The target is adenosylmethionine decarboxylase from Comamonadaceae: MKGLHLTADLYQCRCEAAWLTDAQKLGAWVAAAVEATGLQVVNRLFHTFPGTDKGPGGVTATVLLAESHVCLHTWPEQKAVTCDVYVCNFGGDHTVKARNLMLALVERFQPEWTEQRSLDRGEED

The starting design is a minibinder of 85 residues: GLEVSDSFGTLTFKLDDDNGTLTVTDNDNTVTIPLRRLIRRSRSPRRETRRIVWGNGLSVEATRDKKGNVTFEVSDKDSSITIDV

Computed backbone of the complex, before any changes:
């Protein structure tokens, strides 16, 4: 088993607020972005939290891939996003697809700064 | 500490071992962060990369290989330097 796990914490996102608050808009876009990389969407779940006196609630999301998953969580009150892309490379190398997907996610939210991580998972032998 | 600059002296990387910080400077910008933002204790032999990218054009990346060796890559809009520690 071997895989690649990418995470990104996005701060001070300059995107329109709907990208942080509208689960249907975000979900449709993420699914299209996944498909555009050549990864296959198998299932998805998007949930919008109720709003508070500080503003509309964020979105938490899971997109299941044939090869693993994409998860993200938005924080509209902080203009922040946390996300991860995990791919298993069993039966094929999906590393480039995973990196391209993360680039697309980061670009969508237009963060002023990010913290990103890349971790190899599993054993190669 | 360690200090490294590009060939024109316009991009500089400094490690301050005593304070546990790193500093990246170019002509226009300076950022200082705790070293622990890029390097974490790990018993895993797996390659791991951590990177911080700022909107001012600065970025810093640390990669820890399977043997525990650390490489920094530092860049601004125009240049980059690689530091093996």
């Amino acid at each position: 088993m071997k895989g690649l796990h990418l995470t990104a914490d996005l701060y001070q996102c300059r995107c329109e607020a709907a990208w942080l608050t509208d689960a249907q808009k975000l979900g449709a876009w993420v699914a299209a972005a996944v498909e555009a990389t050549g990864l296959q969407v198998v299932n998805r779940l998007f949930h919008t939290f109720p709003g508070t006196d500080k503003g509309p609630g964020g979105v938490t999301a899971t997109v299941l891939l044939a090869e693993s998953h994409v998860c993200l969580h938005t924080w509209p009150e902080q203009k922040a996003v946390t996300c991860d892309v995990y791919v298993c490379n069993f039966g094929g190398d999906h590393t480039v697809k995973a990196r391209n997907l993360m680039l697309a996610l980061v670009e969508r939210f237009q963060p002023e700064w990010t913290e990103q991580r890349s971790l190899d998972r599993g054993e190669e032998d | 500490g360690l200090e490294v600059s590009d060939s024109f002296g316009t991009l500089t990387f400094k490690l301050d071992d005593d304070n546990g910080t790193l500093t990246v400077t170019d002509n226009d910008n300076t950022v200082t962060i705790p070293l622990r933002r890029l390097i974490r204790r790990s018993r895993s032999p797996r390659r791991e990369t951590r990177r911080i990218v700022w909107g001012n054009g600065l970025s810093v990346e640390a990669t820890r290989d399977k043997k525990g060796n650390v490489t920094f890559e530092v860049s601004d809009k125009d240049s980059s330097i690689t530091i093996d520690v």

The site centres on a target strand running from Glu112 to Asp120, flanked by Arg99 in a helix and by Arg14, Pro111 and Glu124 in loops. The binder lays its fifth strand alongside this one. Its Thr49, Arg51 and Val53, followed by the loop residue Gly55, form backbone hydrogen bonds with target Ser118, Gln116, Thr114 and Glu112, respectively, in an antiparallel pairing. The intervening binder residues meet the target through their side chains.

All structures and binding effects described here are computed predictions, and none is an experimental measurement. Each round makes substitutions in the best design so far, called the parent sequence, and is judged against it.

Round 1 combines R46S and R50D. Binder Arg46, in the loop before the pairing strand, hydrogen-bonds to the backbone of target Gly122, while Arg50, on the strand, lies against target Arg117 despite their like charges. The variant ranks lower and cannot be placed on the target with confidence. An aspartate facing an arginine looks attractive on paper, but it is short and a poor strand former, which may outweigh its charge. The effects of the two substitutions cannot be separated here.

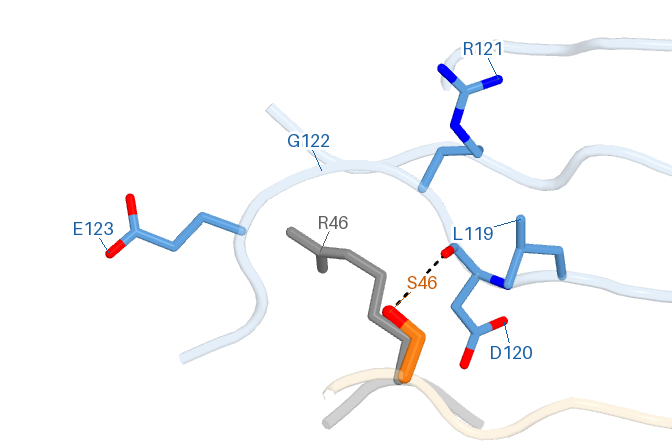
The R46S substitution, with the old side chain in gray, the new one in orange and target residues Leu119 to Glu123 in blue. The close-ups each come from a single predicted structure, whose polar contacts are dashed; only those that persist from model to model count as bonds in the text.

Round 2 alters the middle of the binder strand with R51T and I52K. Arg51 pairs with the backbone of target Gln116 and makes a further hydrogen bond to that residue, and Ile52 rests on target Glu115. Predicted affinity falls. No reliable pose emerges, so there is no evidence that the lysine finds the nearby glutamate, and either substitution could be responsible.

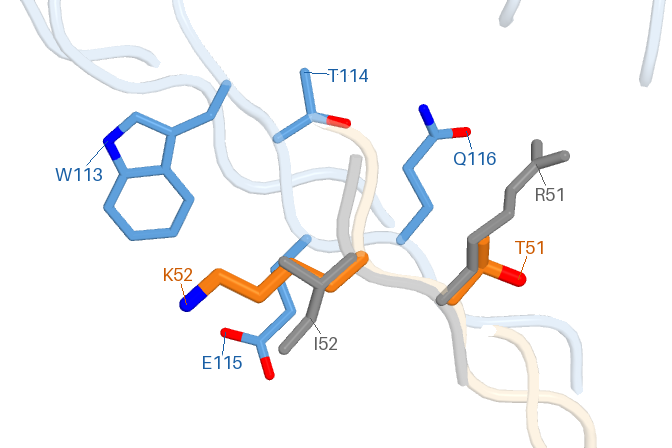
R51T and I52K opposite target Trp113, Thr114, Glu115 and Gln116.

In round 3, I52T and W54M replace the binder side chains that touch target Glu115 and Trp113, respectively. The pair is predicted to be damaging, and the binding geometry becomes uncertain. Methionine lacks the broad ring of tryptophan and threonine offers less nonpolar surface than isoleucine, so poorer packing is a plausible cause.

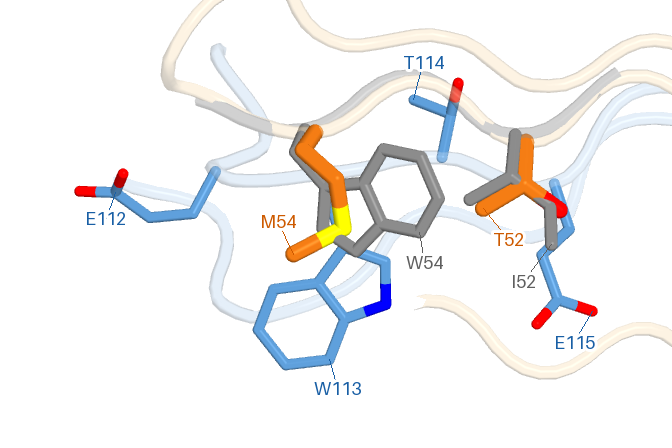
I52T and W54M beside target residues Glu112 to Glu115.

Round 4 tries I52F with G55K. Binder Ile52 contacts target Glu115, and Gly55, just past the strand, holds target Glu112 through the backbone alone. This design ranks worse, with no dependable model of the complex. The phenyl ring may fit poorly between the strands, although a cost from the lysine cannot be excluded.

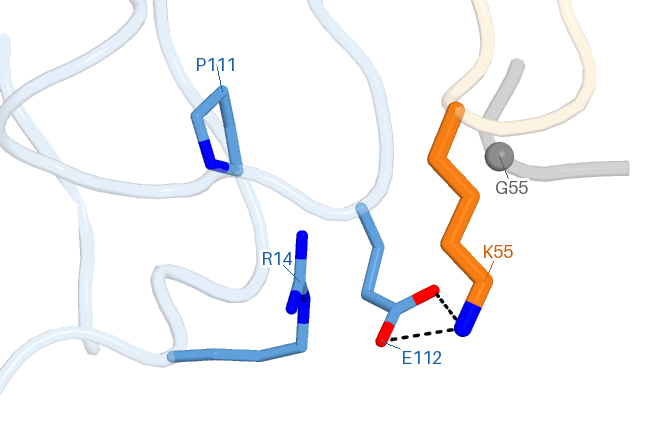
G55K near target Arg14, Pro111 and Glu112.

Round 5 introduces R37K and E48Q. From a binder loop, Arg37 forms a salt bridge with target Glu115, while Glu48 on the strand leans on target Leu119. The ranking is about the same, and the starting design remains the parent sequence. Lys37 keeps the salt bridge and also packs against Glu115, and Gln48 still touches Leu119. Each new residue appears to do the job of the old one.

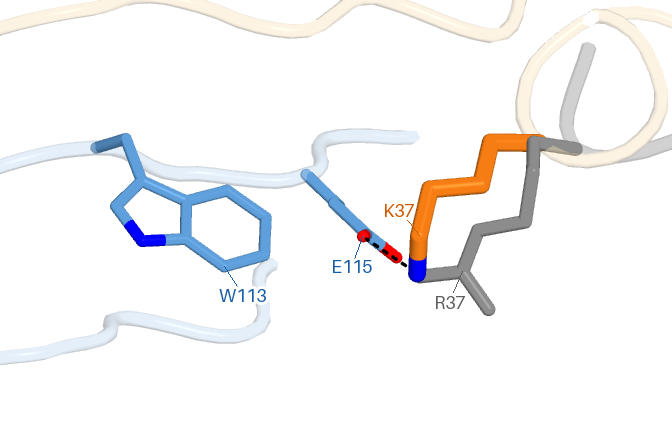
R37K with target Trp113 and Glu115.

Round 6 makes the single substitution G55R, where the binder has only its backbone hydrogen bond to target Glu112. Predicted affinity rises, and the variant becomes the parent sequence. Arg55 preserves that bond, adds a salt bridge to Glu112, and lies against both Glu112 and target Arg14. The added contacts at this end of the pairing probably outweigh the cost of bringing two arginines together.

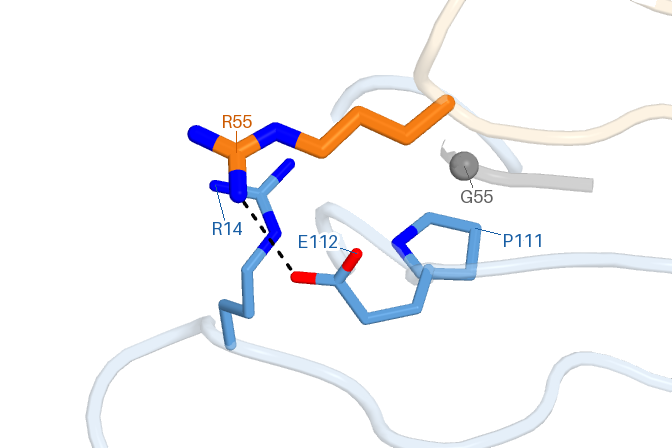
G55R alongside target Arg14, Pro111 and Glu112.

Round 7 pairs V53A with R55Q. Binder Val53 bonds to the backbone of target Thr114, and Arg55 has the contacts with target Glu112 and Arg14 just described. The changes are predicted to be tolerated, but bring no gain and are not kept. Both backbone bonds survive, and Gln55 packs against Glu112 without a salt bridge. Elsewhere, binder Arg46 gains contact with target Leu119, and binder Arg51 loses its extra hydrogen bond to target Gln116. Packing at position 55 may therefore matter as much as charge.

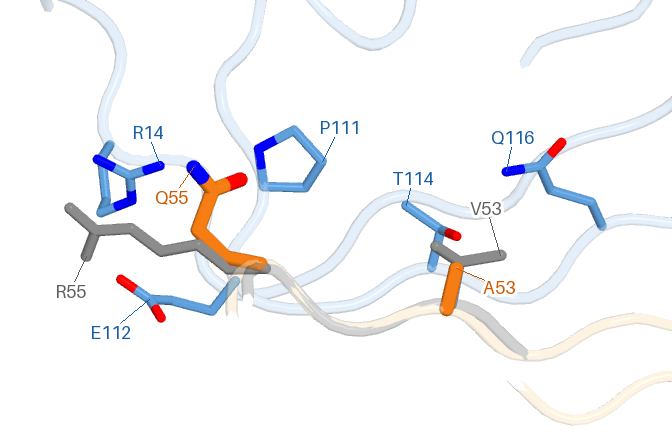
R55Q and V53A with target Arg14, Glu112, Thr114 and Gln116.

In round 8, R46S and R51S replace the binder arginines that hydrogen-bond to target Gly122 and Gln116. The modelled interaction gets stronger, and both serines are carried forward. Ser51 retains the backbone pairing with Gln116, Ser46 bonds to the backbone of target Asp120, and binder Arg47 gains a backbone-to-backbone bond with Asp120 as well. The likely benefit is that the pairing now extends into the loop, though neither serine can be credited alone.

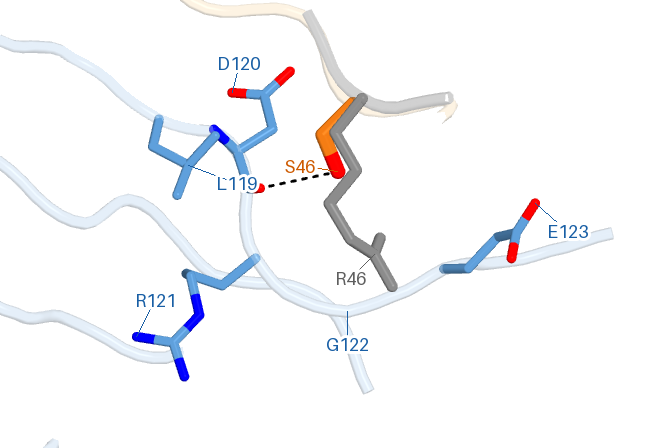
R46S beside the target segment from Leu119 to Glu123.

Round 9 tests R47L and R55K, at opposite ends of the paired segment. Binder Arg47 bonds to target Asp120 and sits near target Arg99, while Arg55 engages target Glu112 and Arg14. The variant ranks far lower and yields no trustworthy pose. Removing a like-charge pairing and conserving a positive charge both seem harmless, so the loop positions may depend on more than charge.

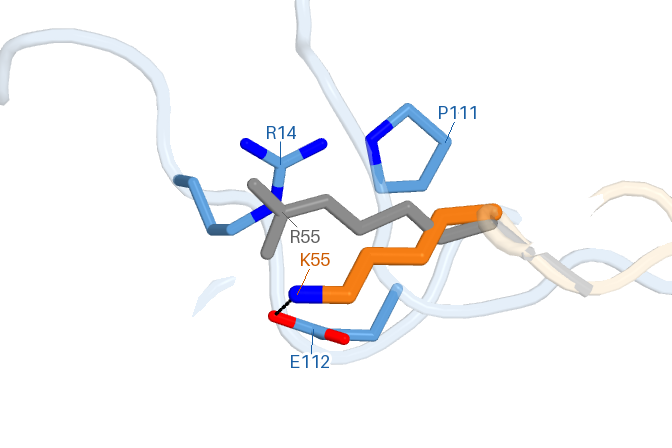
R55K next to target Arg14, Pro111 and Glu112.

Round 10 makes I52Q alone. In the current parent sequence, binder Ile52 only grazes target Trp113, Thr114 and Glu115. Predicted affinity falls sharply. Gln52 nevertheless packs against Trp113 and Glu115, so the contacts do not explain the loss. A side chain can touch the target more closely without improving the design.

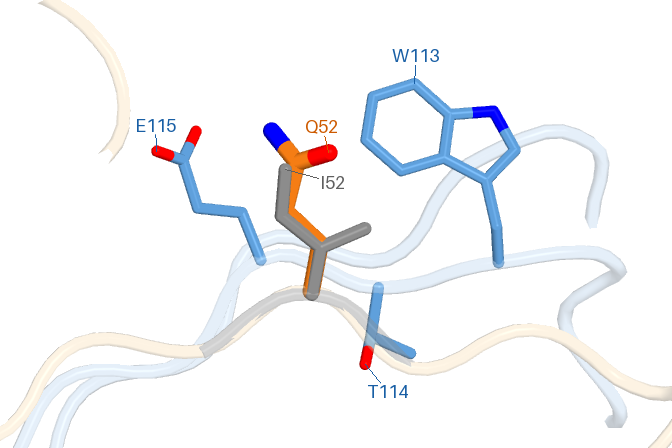
I52Q facing target Trp113, Thr114 and Glu115.

Round 11 combines I52Q with R55V, changing both the lightly engaged binder isoleucine and the arginine that bridges to target Glu112. The design ranks far worse, and its position on the target is unresolved. Since I52Q alone is costly in this parent sequence, the result says little about valine, although it cannot form the salt bridge.

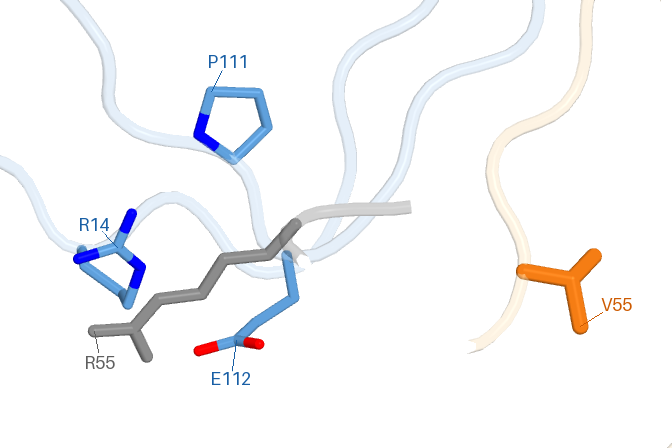
R55V laid onto the earlier design's pose, with target Arg14, Pro111 and Glu112.

Round 12 brings in S51P and R55Y. Binder Ser51 pairs with the backbone of target Gln116, and Arg55 contacts target Glu112 and Arg14. The modelled interaction gets much weaker, with no convincing arrangement of the two chains. Proline is the natural suspect because it lacks the amide hydrogen used in strand pairing, but the tyrosine may contribute.

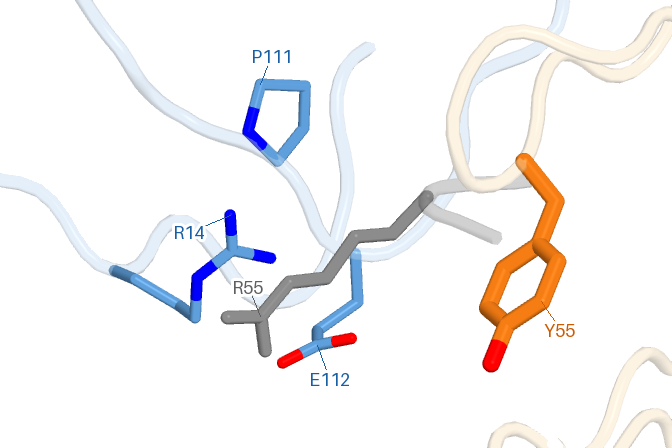
R55Y in the vicinity of target Arg14, Pro111 and Glu112.

In round 13, S51R restores the original arginine and V53I enlarges a nearby side chain. The old binder residues make backbone bonds with target Gln116 and Thr114, respectively. The result ranks lower. Both bonds persist, but Arg51 now lies close to target Arg99, suggesting charge repulsion. The bulk of Ile53, which gains no contact, may also play a part.

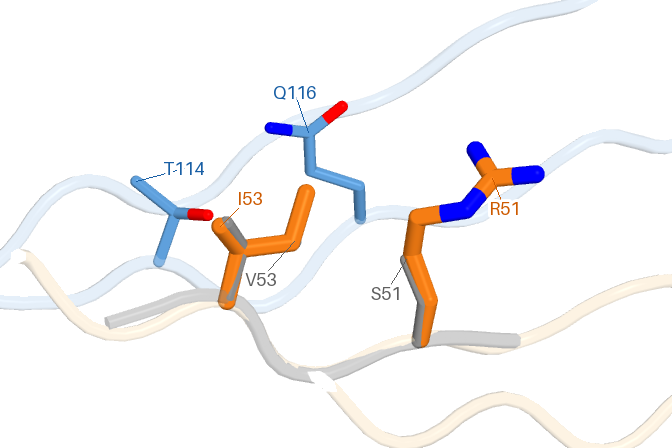
V53I and S51R across from target Thr114 and Gln116.

Round 14 applies R37G and R50P. Binder Arg37 supplies the salt bridge to target Glu115, and Arg50 lies along target Arg117. Together the substitutions are predicted to be severely damaging, and the complex cannot be modelled confidently. Glycine cannot replace the salt bridge and proline probably distorts the pairing strand, so either could account for the loss.

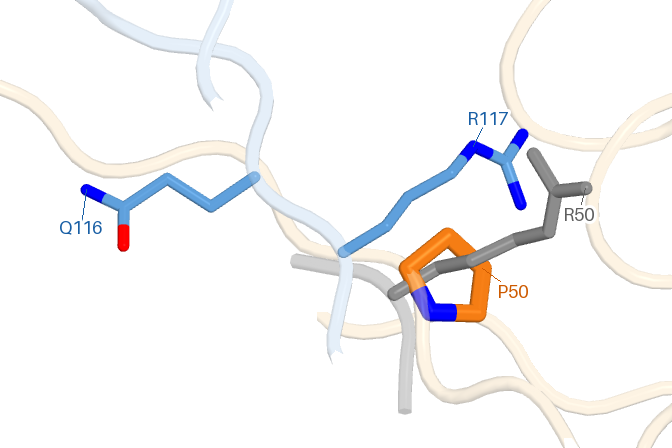
R50P opposite target Gln116 and Arg117.

Round 15 places two leucines on the binder strand, E48L and V53L. Glu48 touches target Leu119 and, in this parent sequence, forms a salt bridge with target Arg117; Val53 pairs with target Thr114. Predicted affinity falls. Leu48 still touches Leu119, and Leu53 keeps the backbone bond while adding contact with target Gln116. However, the salt bridge disappears and binder Arg50 no longer rests on Arg117. The glutamate may help those two arginines lie together.

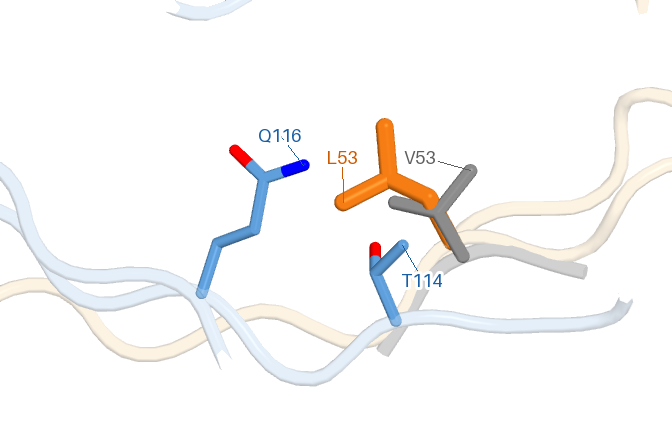
V53L with target Thr114 and Gln116.

Round 16 examines R47Y and V53T, at binder residues that bond to the backbones of target Asp120 and Thr114. This variant ranks far worse. Thr53 holds its bond and binder Ile52 gains contact with target Glu115, but Tyr47 only brushes target Ser118 to Asp120. Binder Ser46 also loses its bond to Asp120, so release of this loop is the likeliest explanation.

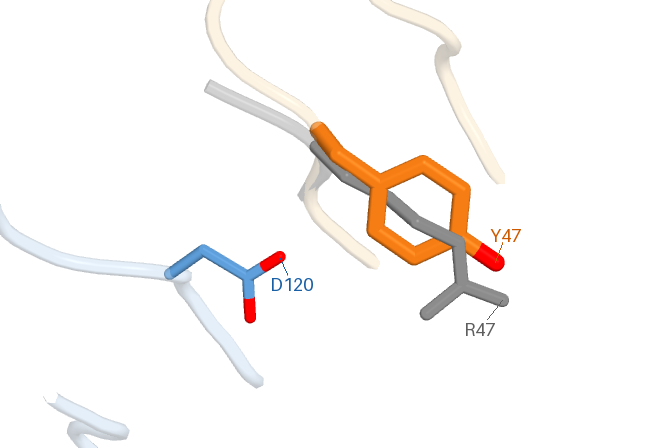
R47Y near target Asp120.

Round 17 isolates R37K, at the binder's salt bridge to target Glu115. Predicted affinity is essentially unchanged, and the parent sequence keeps its arginine. Lys37 forms the same bridge, which suggests, as in round 5, that either long, positive side chain serves here.

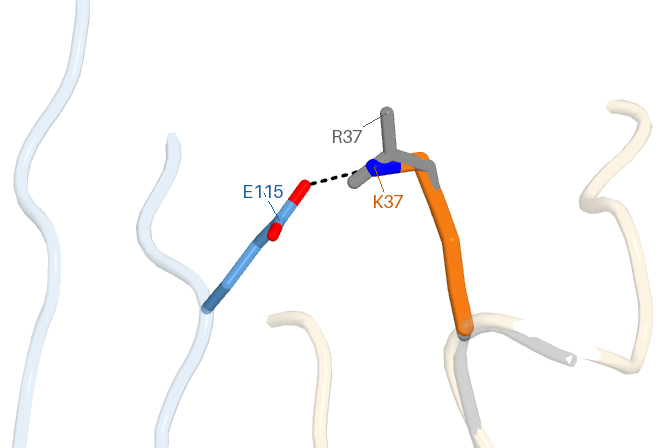
R37K beside target Glu115.

Round 18 makes L22V in the binder's third strand and R36Y in a loop. Neither old residue has a persistent contact with the target. The design ranks higher and becomes the parent sequence. Val22 and Tyr36 make no lasting contact either, so the interface does not explain the gain. An effect on the binder's own fold, or on the placement of its Arg37, is possible.

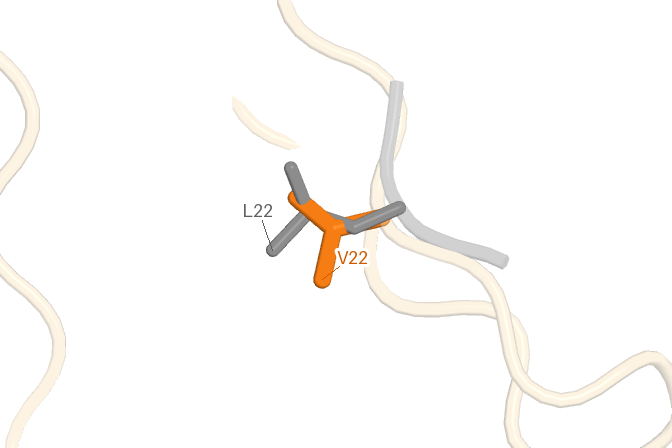
L22V in the binder, with no target residue close enough to be drawn.

Round 19 joins P45R to I52Q. Binder Pro45 sits in a loop without a stable target contact, and Ile52 lightly touches target Trp113, Thr114 and Glu115. The modelled interaction gets stronger, and both substitutions are kept. Gln52 packs against Trp113 and hydrogen-bonds to Glu115, while Arg45 finds no regular partner on the target. That hydrogen bond is absent in round 10, where I52Q ranks far lower. Arg45, the substitutions of round 18, or both may provide a setting that suits the glutamine.

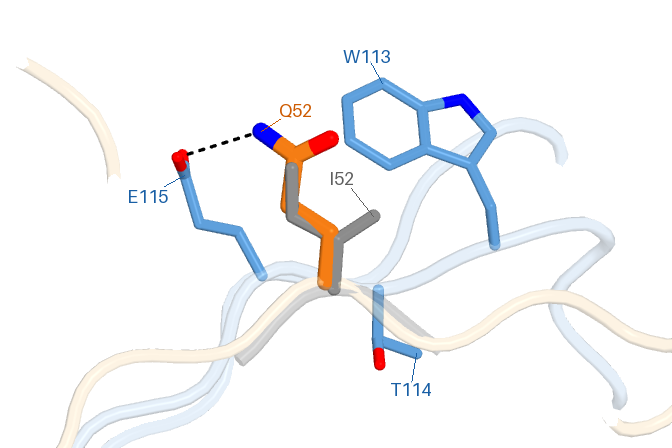
I52Q with target residues Trp113 to Glu115.

The product of round 19 is the best design overall: GLEVSDSFGTLTFKLDDDNGTVTVTDNDNTVTIPLYRLIRRSRSRSRETRSQVWRNGLSVEATRDKKGNVTFEVSDKDSSITIDV

It carries L22V, R36Y, P45R, R46S, R51S, I52Q and G55R, ranks far better than the starting design, and has a confidently predicted interface. That interface also includes a salt bridge from binder Lys66 to target Glu124.

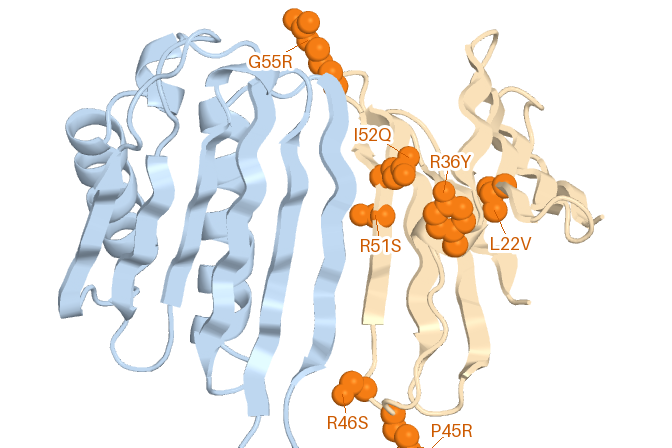
The whole final complex, with the target in pale blue, the binder in pale orange and side chains that differ from the start as orange spheres.

Against this target, the predictions favor a binder strand that pairs along the full stretch from Glu112 to Asp120, using the backbones of binder positions 47, 49, 51, 53 and 55. Serines at 46 and 51, introduced together, accompany the extension to target Asp120, with arginine retained at 47. Position 55 does best with a long polar side chain that packs against target Glu112: arginine improves on glycine, and glutamine is tolerated alongside Ala53.

Among the other binder side chains, the favored pattern is arginine or lysine at 37 for target Glu115, glutamate at 48 beside Arg50 for target Arg117, and tryptophan at 54 for target Trp113. Position 52 depends on its setting, with glutamine favored only in the company of Val22, Tyr36 and Arg45.

What to avoid is inferred mostly from paired substitutions. The predictions disfavor proline within the pairing strand, side chains larger than valine at 53, a return to arginine at 51 near target Arg99, and replacements at 47 that loosen the loop's hold on target Asp120.